The target is bacterial guanylate kinase.

Target sequence: MPERGLLLVVSGPSGAGKGTVIEELFRRRAGLFYSISATTRAPRPGEVDGEQYYFLSKEEFEQEIAQDNMLEYARYCENYYGSPRGPVEDKRAQGLDVILEIEVQGAMKVRHNCADATLVFIMPPSIEELAKRLRGRGTESEDVVRRRLETSKAEIQTASAYDYIVLNDEVERAARDVDCIITAEKLRSQRYTGGFLA

Starting minibinder sequence: MQELIEAIQALLREVPDEFDGQLYEALQYARERQAAGTPATGAQVRQMERHFVRVYHVLLGLPSPRIQRLLRRLGELLEDWIEEQQ

A model of the two together, with the target as the first chain:
């Protein structure tokens, strides 16, 4: 039987570059699965159940909520969206490490609903560097940039609730740190299945 | 697209700073789509949808009727934009 994969929750402040770190991680490490959300909206042309989303009826989704089978969820217009526990656990049982990219508020919900999730916070290298990244687009006034920085500072205050903080000074180096976290988590003593401790 | 950008900006004027991070991410992506000037691919449509779902995850719990009204308007505009890409 393959060793059960991890659930890795990746979060961080706006502008920290968590998406690009995840993309680089996928280029470097095999055996990862990017989590697929569930939704109650109808599939659009070309969408296939289990590929873009798991498509549920509203009744099915509400039953999953009632059974504690959503790691996190929210409503959007007349529909639900969420991260279903069942498919995540299925991929983990296959030995895949599941990556859940989510905002800081959602990460805390997953922490509450899945005690063995590993939470990783992607940190910008400094407030000055974050400001530089935000200004590099050139489309926003200094007032908007200042407000975005205050948002990011507030999000950074939640970093201490995470299991790991990874500095995103360079995307490749940050991705190596996340790769190291995955390896290290698999070495935890409680996961040991060798015969010496039986 | 301009209507979608303006709707995001309307929310930014109402939402407290500690909750507006996902609105800025959505705004940035919307402006990238506007600047591209080409119809979005299915993957780009889903990326925009992901931004809006994240906005809802953060804002739907806020107890402001005005924010809830603006979120509903935002959702309507997103669906209009998605339909235009098909």
């Amino acid at each position: 039987m393959p060793e059960r994969g991890l659930l890795l929750v990746v979060s961080g402040p706006s502008g920290a570059g968590k998406g690009t770190v995840i993309e680089e991680l996928f280029r470097r490490r095999a055996g990862l699965f990017y989590s697929i959300s569930a939704t109650t909206r109808a599939p659009r042309p070309g969408e296939v159940d289990g590929e873009q989303y798991y498509f549920l009826s509203k009744e099915e989704f509400e039953q999953e909520i009632a059974q504690d089978n959503m790691l996190e969820y929210a409503r959007y217009c007349e529909n639900y969206y969420g991260s279903p526990r069942g498919p995540v656990e299925d991929k983990r049982a296959q030995g895949l490490d599941v990556i859940l990219e989510i905002e800081v508020q959602g990460a805390m919900k997953v922490r509450h609903n899945c005690a063995d999730a590993t939470l990783v916070f992607i940190m910008p290298p400094s407030i000055e560097e974050l400001a530089k990244r935000l200004r590099g687009r050139g489309t926003e006034s200094e007032d908007v940039v200042r407000r975005r920085l205050e948002t990011s500072k507030a999000e950074i205050q939640t970093a201490s609730a995470y299991d790991y903080i990874v500095l995103n000074d360079e995307v490749e180096r940050a991705a190596r740190d996340v790769d190291c976290i995955i390896t290290a988590e698999k070495l935890r003593s409680q996961r040991y299945t060798g015969g010496f401790l039986a | 697209m301009q209507e979608l950008i303006e709707a995001i900006q309307a929310l930014l004027r109402e939402v407290p700073d500690e909750f507006d991070g996902q609105l800025y991410e959505a705004l940035q992506y919307a402006r990238e789509r506007q600047a591209a000037g080409t119809p979005a691919t299915g993957a780009q449509v889903r990326q925009m949808e992901r931004h809006f779902v994240r906005v809802y995850h953060v804002l739907l719990g806020l107890p402001s009727p005005r924010i809830q009204r603006l979120l509903r308007r935002l959702g309507e505009l997103l669906e209009d934009w998605i339909e235009e890409q098909q």

None of these binders has been made or assayed, and every structure and effect on binding is a computed prediction.

The first variant carries His57Trp in helix 3 of the starting design, which serves as the initial reference. The histidine donates or accepts a hydrogen bond at target Glu72 and rests against target Ala74 and Glu103. The variant is predicted to bind worse and is set aside. No reliable placement on the target emerges for it, so one can only infer that the bulky indole fits this polar site poorly.

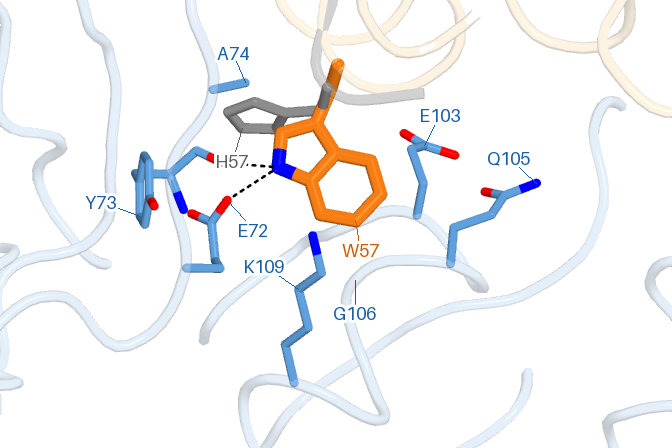
His57Trp near target Glu72, Ala74, Glu103 and Lys109, with the old side chain in gray, the new one in orange and target residues in blue. These views use one predicted model apiece and draw its polar contacts as dashes; some don't hold up in repeat predictions, and the text doesn't count them.

Leu78Ala shortens a side chain in helix 4 that lies against target Tyr76. Predicted affinity rises sharply, and this variant becomes the reference. The alanine hardly reaches Tyr76, but binder Tyr56 now meets target Arg75, and binder His57 gains packing and a hydrogen bond with target Lys109. Binder Ile82 loses contact with target Arg44. The leucine may have crowded Tyr76, so that trimming it lets helix 3 settle more closely.

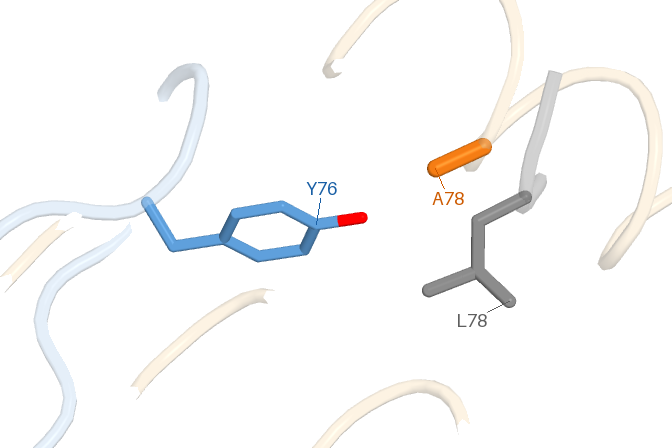
Leu78Ala beside target Tyr76.

Glu49Phe alters a helix 3 residue that forms salt bridges with target Arg41 and Arg44 and hydrogen bonds with target Tyr53 and Tyr81. Predicted binding is much weaker, and the glutamate stays. The complex cannot be modelled with confidence. A phenyl ring offers neither negative charge nor oxygen atoms to accept hydrogen bonds, which probably leaves this cluster of arginines and tyrosines unsatisfied.

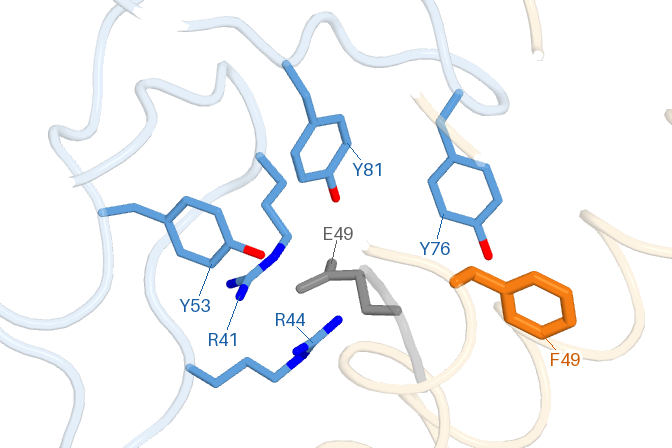
Glu49Phe, superimposed on the reference pose, among target Arg41, Arg44, Tyr53 and Tyr81.

In helix 4, Gly75Ala adds a methyl group where the binder only grazes target Tyr76 and Cys77. The variant is predicted to bind far worse and is dropped. The alanine makes equally faint contact, but binder Tyr56 parts from target Arg75, and binder Tyr24 and Glu25 lose polar links to target Arg147 and Arg148, respectively. Glycine may permit a close approach that even a methyl disturbs, with effects across the interface.

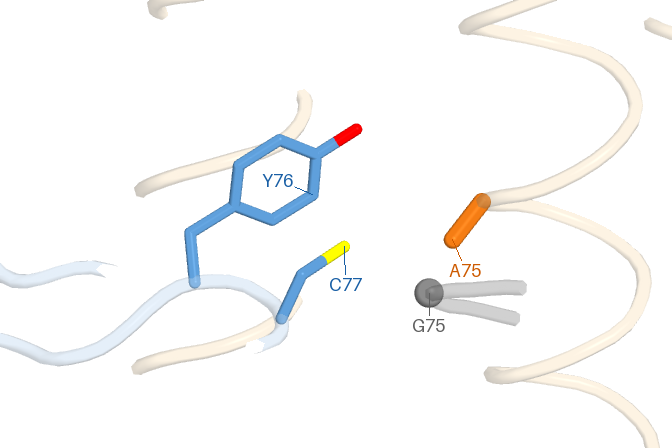
Gly75Ala next to target Tyr76 and Cys77.

Gln28Asp places a charge in helix 2, where the glutamine hydrogen-bonds to target Arg137 and Arg148. Predicted binding is stronger, and the replacement joins Leu78Ala in the reference. The aspartate forms salt bridges with the same arginines. Adding electrostatic attraction to these hydrogen bonds apparently outweighs both the nearby negative charge of target Glu140 and the contacts that binder Tyr24 loses with target Val144 and Arg147.

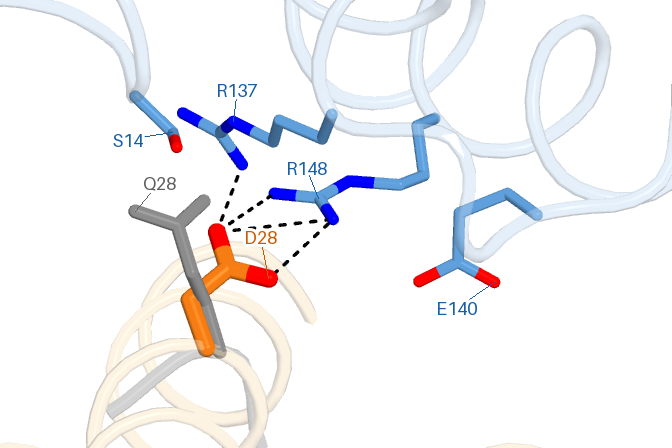
Gln28Asp with target Arg137, Glu140 and Arg148.

One turn earlier in the helix, Tyr24Asp exchanges a ring lying against target Arg148 and Thr151 for a carboxylate. Predicted affinity falls, so the tyrosine is retained. The aspartate does pair with target Arg147 and Arg148, but hydrogen bonds disappear between binder Asp20 and target Thr151 and between binder Arg54 and the backbone of target Glu101. Charged groups must shed water to pair, and here the return may be too small to replace the ring's packing and the lost bonds.

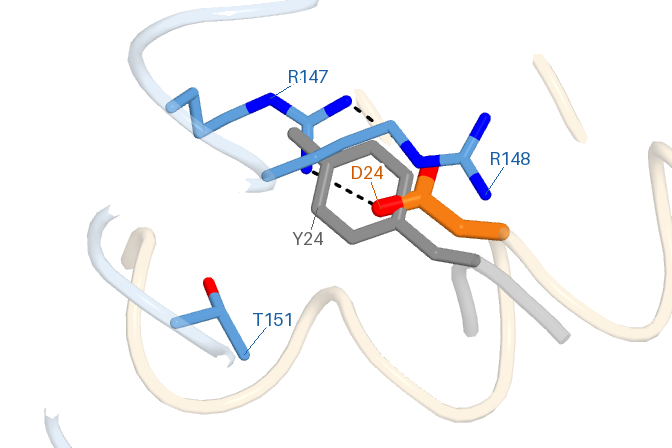
Tyr24Asp with target Arg147, Arg148 and Thr151.

Arg46Lys changes a helix 3 residue that forms a salt bridge with target Glu47 and leans on target Gln52 and Tyr53. This variant is predicted to bind worse, leaving the reference as it is. Lysine preserves the packing but not the bridge, while binder Arg50 picks up interactions with target Tyr34 and Glu101. Equal charge thus gives different contacts, although these changes do not establish the cause of the decline.

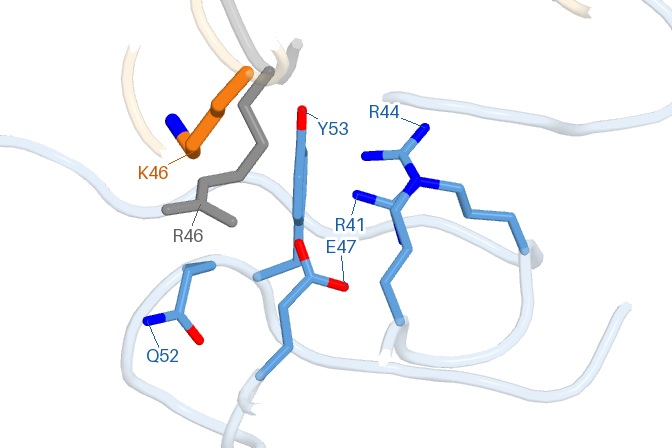
Arg46Lys near target Glu47, Gln52 and Tyr53.

Glu25Gln neutralizes a helix 2 side chain that sits against target Ser14. Predicted binding weakens, and the replacement is not kept. Glutamine still touches Ser14, and the only contact lost is a distant one, between binder Val58 and target Gln105. The carboxylate may benefit from positive charge in the neighborhood, such as that of target Lys18, without pairing with it directly.

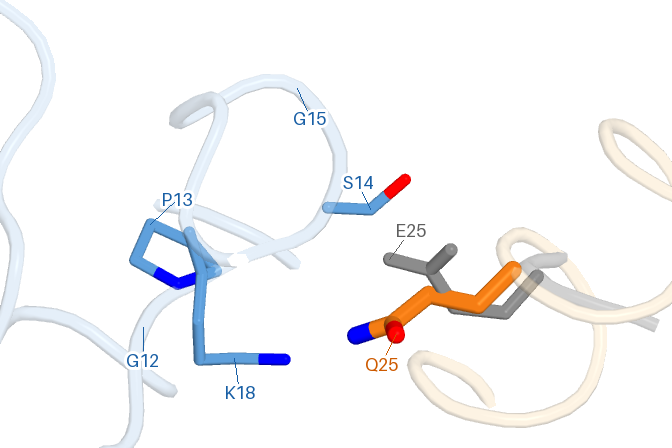
Glu25Gln beside target Ser14, Gly15 and Lys18.

Arg46His and Val53Tyr come together in helix 3. In the reference, the arginine engages target Glu47, Gln52 and Tyr53, and the valine nestles against target Tyr76 and Tyr81. The pair lowers predicted affinity, and neither is carried forward. Histidine retains the packing without the salt bridge. The new tyrosine keeps the valine's neighbors and adds a hydrogen bond to target Glu72, but binder Glu79 loses its bond to target Tyr76. The larger ring may disturb this aromatic patch, though the effects of the replacements cannot be separated.

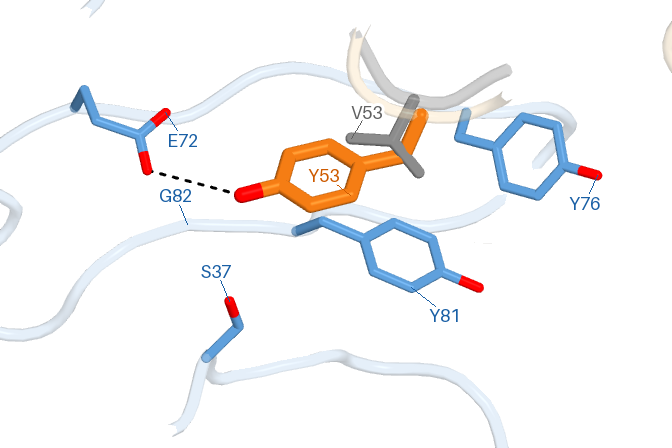
Val53Tyr among target Glu72, Tyr76 and Tyr81.

Another variant combines Arg31Asn in helix 2 with Glu49Trp in helix 3. The arginine pairs with target Glu140, and the glutamate with target Arg41 and Arg44. Predicted affinity falls steeply, and the reference stands. Asparagine scarcely reaches the target. Tryptophan lies among target Tyr53, Tyr76 and Tyr81 and hydrogen-bonds to the last, but the salt bridges are gone and the binder shifts position. Either replacement could contribute, although the result agrees with Glu49Phe in suggesting that an aromatic ring cannot stand in for this carboxylate.

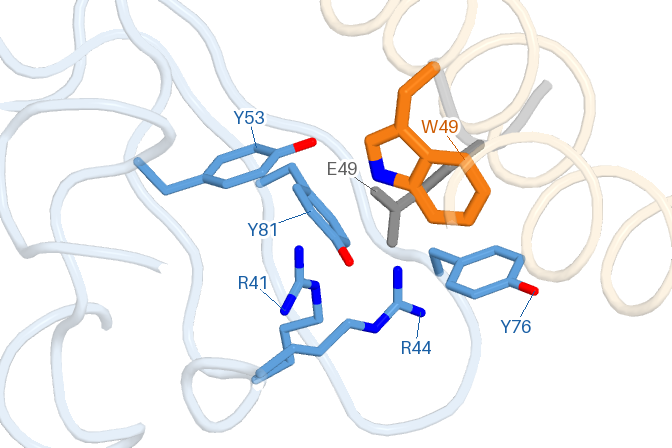
Glu49Trp with target Arg41, Arg44, Tyr53, Tyr76 and Tyr81.

Gly21Ala adds a methyl in helix 2, at a point of marginal contact with target Thr151 and Glu155. Predicted binding is essentially unchanged, and the reference keeps glycine. The alanine now rests on Glu155, while binder Tyr24 leaves target Thr151 and binder Arg54 loses its bond to the backbone of target Glu101. Gains and losses may cancel. Unlike binder position 75, this site seems to have room for a small side chain.

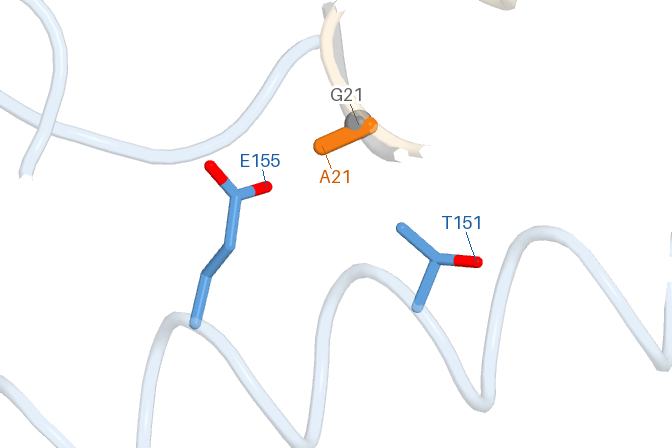
Gly21Ala near target Thr151 and Glu155.

Tyr24Asp and Arg31Asn are next paired in helix 2, replacing the ring that touches target Arg148 and Thr151 and the charge that meets target Glu140. The variant is predicted to bind much worse and is discarded. The aspartate lies against Arg148, this time without salt bridges, and the asparagine has no lasting contact. Because the decline exceeds that of Tyr24Asp alone against the same reference, the bridge from binder Arg31 probably matters.

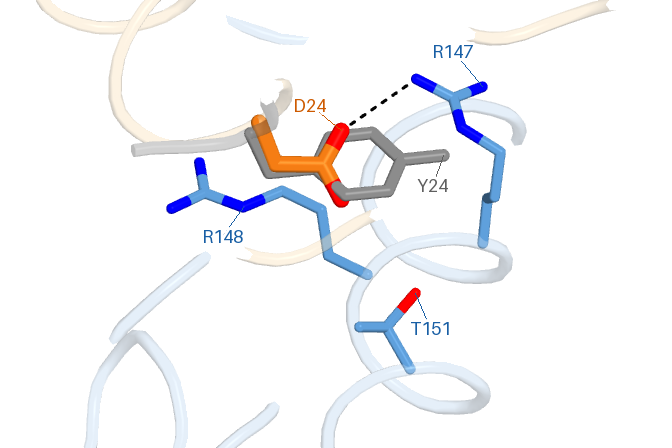
Tyr24Asp, from the variant also carrying Arg31Asn, with target Arg147, Arg148 and Thr151.

Val58Phe enlarges a helix 3 residue in contact with target Gln105. A large fall in predicted affinity follows, so valine remains. The ring reaches target Glu103 as well as Gln105. The adjacent binder His57 trades its hydrogen bond to Glu103 for one to the backbone of target Tyr73, and binder Tyr24 loses touch with target Thr151. The added bulk plausibly pushes the histidine out of a more favorable arrangement.

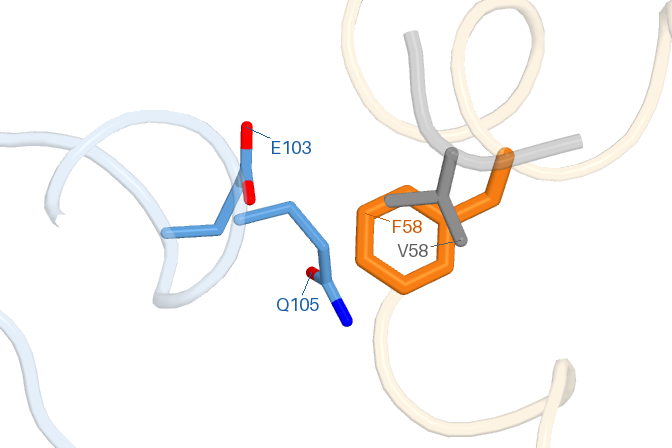
Val58Phe against target Glu103 and Gln105.

At the binder's C terminus, Gln86Ala trims a residue that only brushes target Arg44 and Pro45. Predicted affinity stays about level, and the reference is unaltered. The alanine makes no persistent contact, and binder Glu79 loses its hydrogen bond to target Tyr76 at no evident cost. The terminal side chain appears to contribute little to recognition.

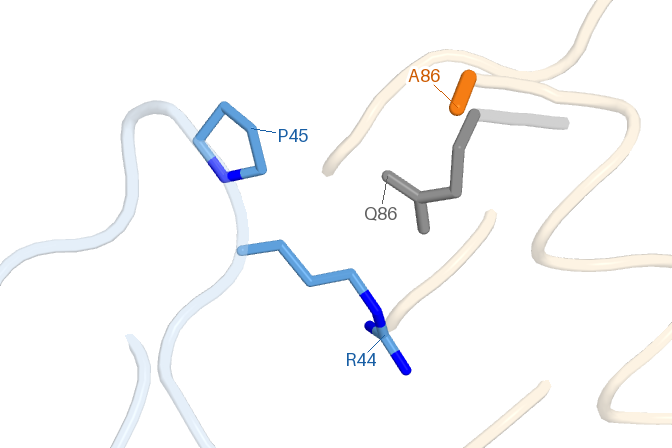
Gln86Ala near target Arg44 and Pro45.

Arg46Leu puts a nonpolar side chain in place of the helix 3 arginine that bridges to target Glu47 and contacts target Gln52 and Tyr53. The variant is predicted to bind about as well as the reference, which keeps its arginine. Leucine maintains the packing, and further contacts appear between binder Glu49 and target Tyr53 and between binder Ile82 and target Arg44. The salt bridge therefore seems dispensable, and its loss alone cannot explain Arg46Lys. Perhaps an uncharged side chain sits here more comfortably than an unpaired charge.

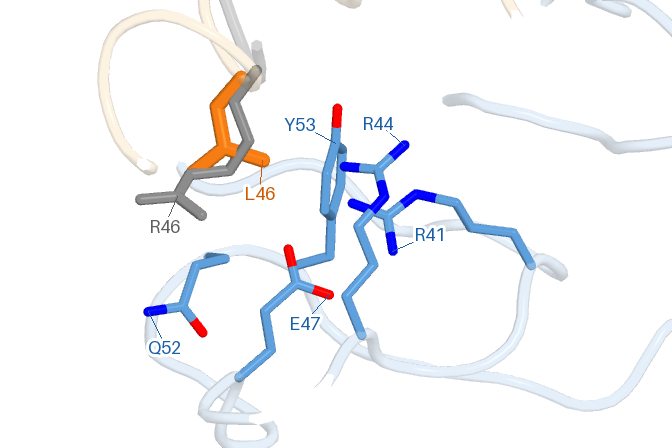
Arg46Leu with target Glu47, Gln52 and Tyr53.

Glu18Gln and Arg46Asp alter that same arginine along with a loop glutamate that lies just within reach of target Gln105 and Ala154. Predicted binding is weaker, and both replacements are left behind. The glutamine remains peripheral, whereas the aspartate gives up the packing against target Gln52 and Tyr53 and brings negative charge close to target Glu47. Repulsion and lost packing offer a plausible explanation, but neither replacement is examined alone.

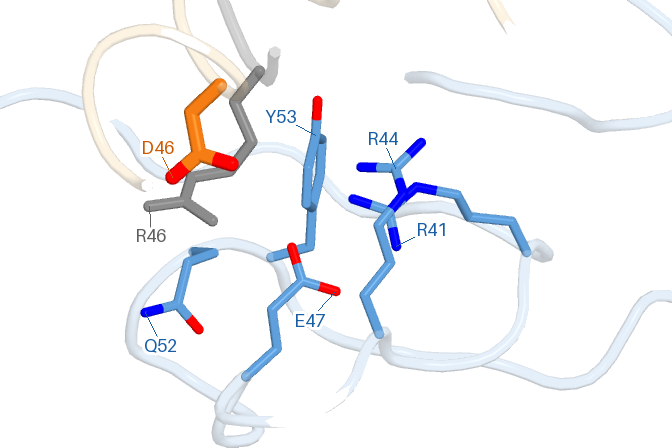
Arg46Asp near target Glu47, Gln52 and Tyr53.

Asp17Val and Asp20Ala remove carboxylates from helix 2 and the loop before it. Asp17, in the loop, skims target Glu150, Thr151 and Ala154, while Asp20 touches and hydrogen-bonds to Thr151. Predicted affinity rises, and both replacements enter the reference. The valine lies against Glu150, with a backbone hydrogen bond to Thr151, and the alanine stays in contact with Thr151. Less negative charge near Glu150 and easier removal of water may both help, although the gain can be assigned only to the pair.

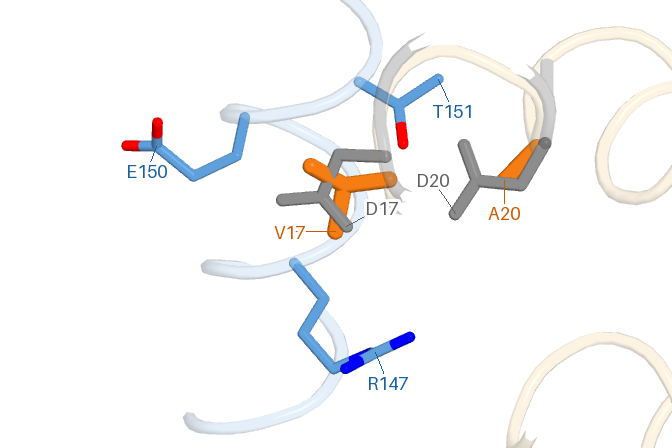
Asp17Val and Asp20Ala with target Arg147, Glu150 and Thr151.

Arg50Lys changes a helix 3 residue that has only glancing contact with target Tyr53. Predicted binding is much the same, so the arginine stays. The lysine forms a hydrogen bond to target Tyr34, but its benefit may be offset by the cost of restraining a flexible, well-hydrated side chain.

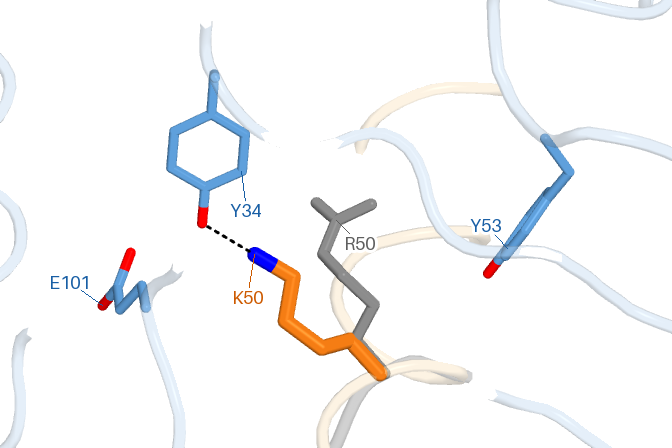
Arg50Lys near target Tyr34, Tyr53 and Glu101.

The best design overall carries Asp17Val, Asp20Ala, Gln28Asp and Leu78Ala. It is predicted to bind far better than the starting design, and its interface is modelled with confidence.

Final sequence: MQELIEAIQALLREVPVEFAGQLYEALDYARERQAAGTPATGAQVRQMERHFVRVYHVLLGLPSPRIQRLLRRLGELAEDWIEEQQ

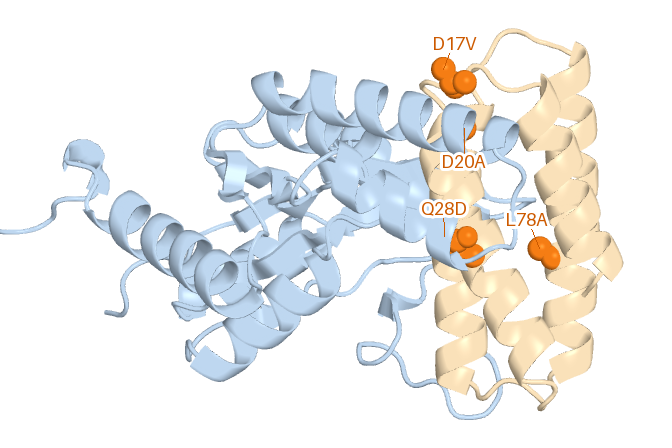
The whole final complex, with the target in pale blue, the binder in pale orange and side chains that differ from the start as orange spheres.

Against this target, the predictions favor well-placed charges on binder helices 2 and 3. Position 49 calls for glutamate to meet target Arg41, Arg44, Tyr53 and Tyr81, and position 28 for aspartate to pair with target Arg137 and Arg148. Glutamate is preferred to glutamine at 25, and arginine at 31 appears useful opposite target Glu140. Acids are less welcome elsewhere on the binder. Tyrosine outperforms aspartate at 24, valine and alanine together outperform the aspartates at 17 and 20, and position 46 is best served by arginine or leucine lying against target Gln52 and Tyr53.

The predictions also favor compact side chains where the surfaces approach closely. Binder Gly75 and Ala78 appear to leave room for target Tyr76, around which binder Phe52, Val53, Tyr56 and Glu79 gather. Histidine at 57, with valine beside it at 58, supplies hydrogen bonds to target Glu103 and Lys109. Binder positions 21, 50 and 86 tolerate the modest replacements examined. The changes to avoid are aromatic rings at 49, lysine and probably aspartate at 46, and added bulk at 57, 58, 75 or 78.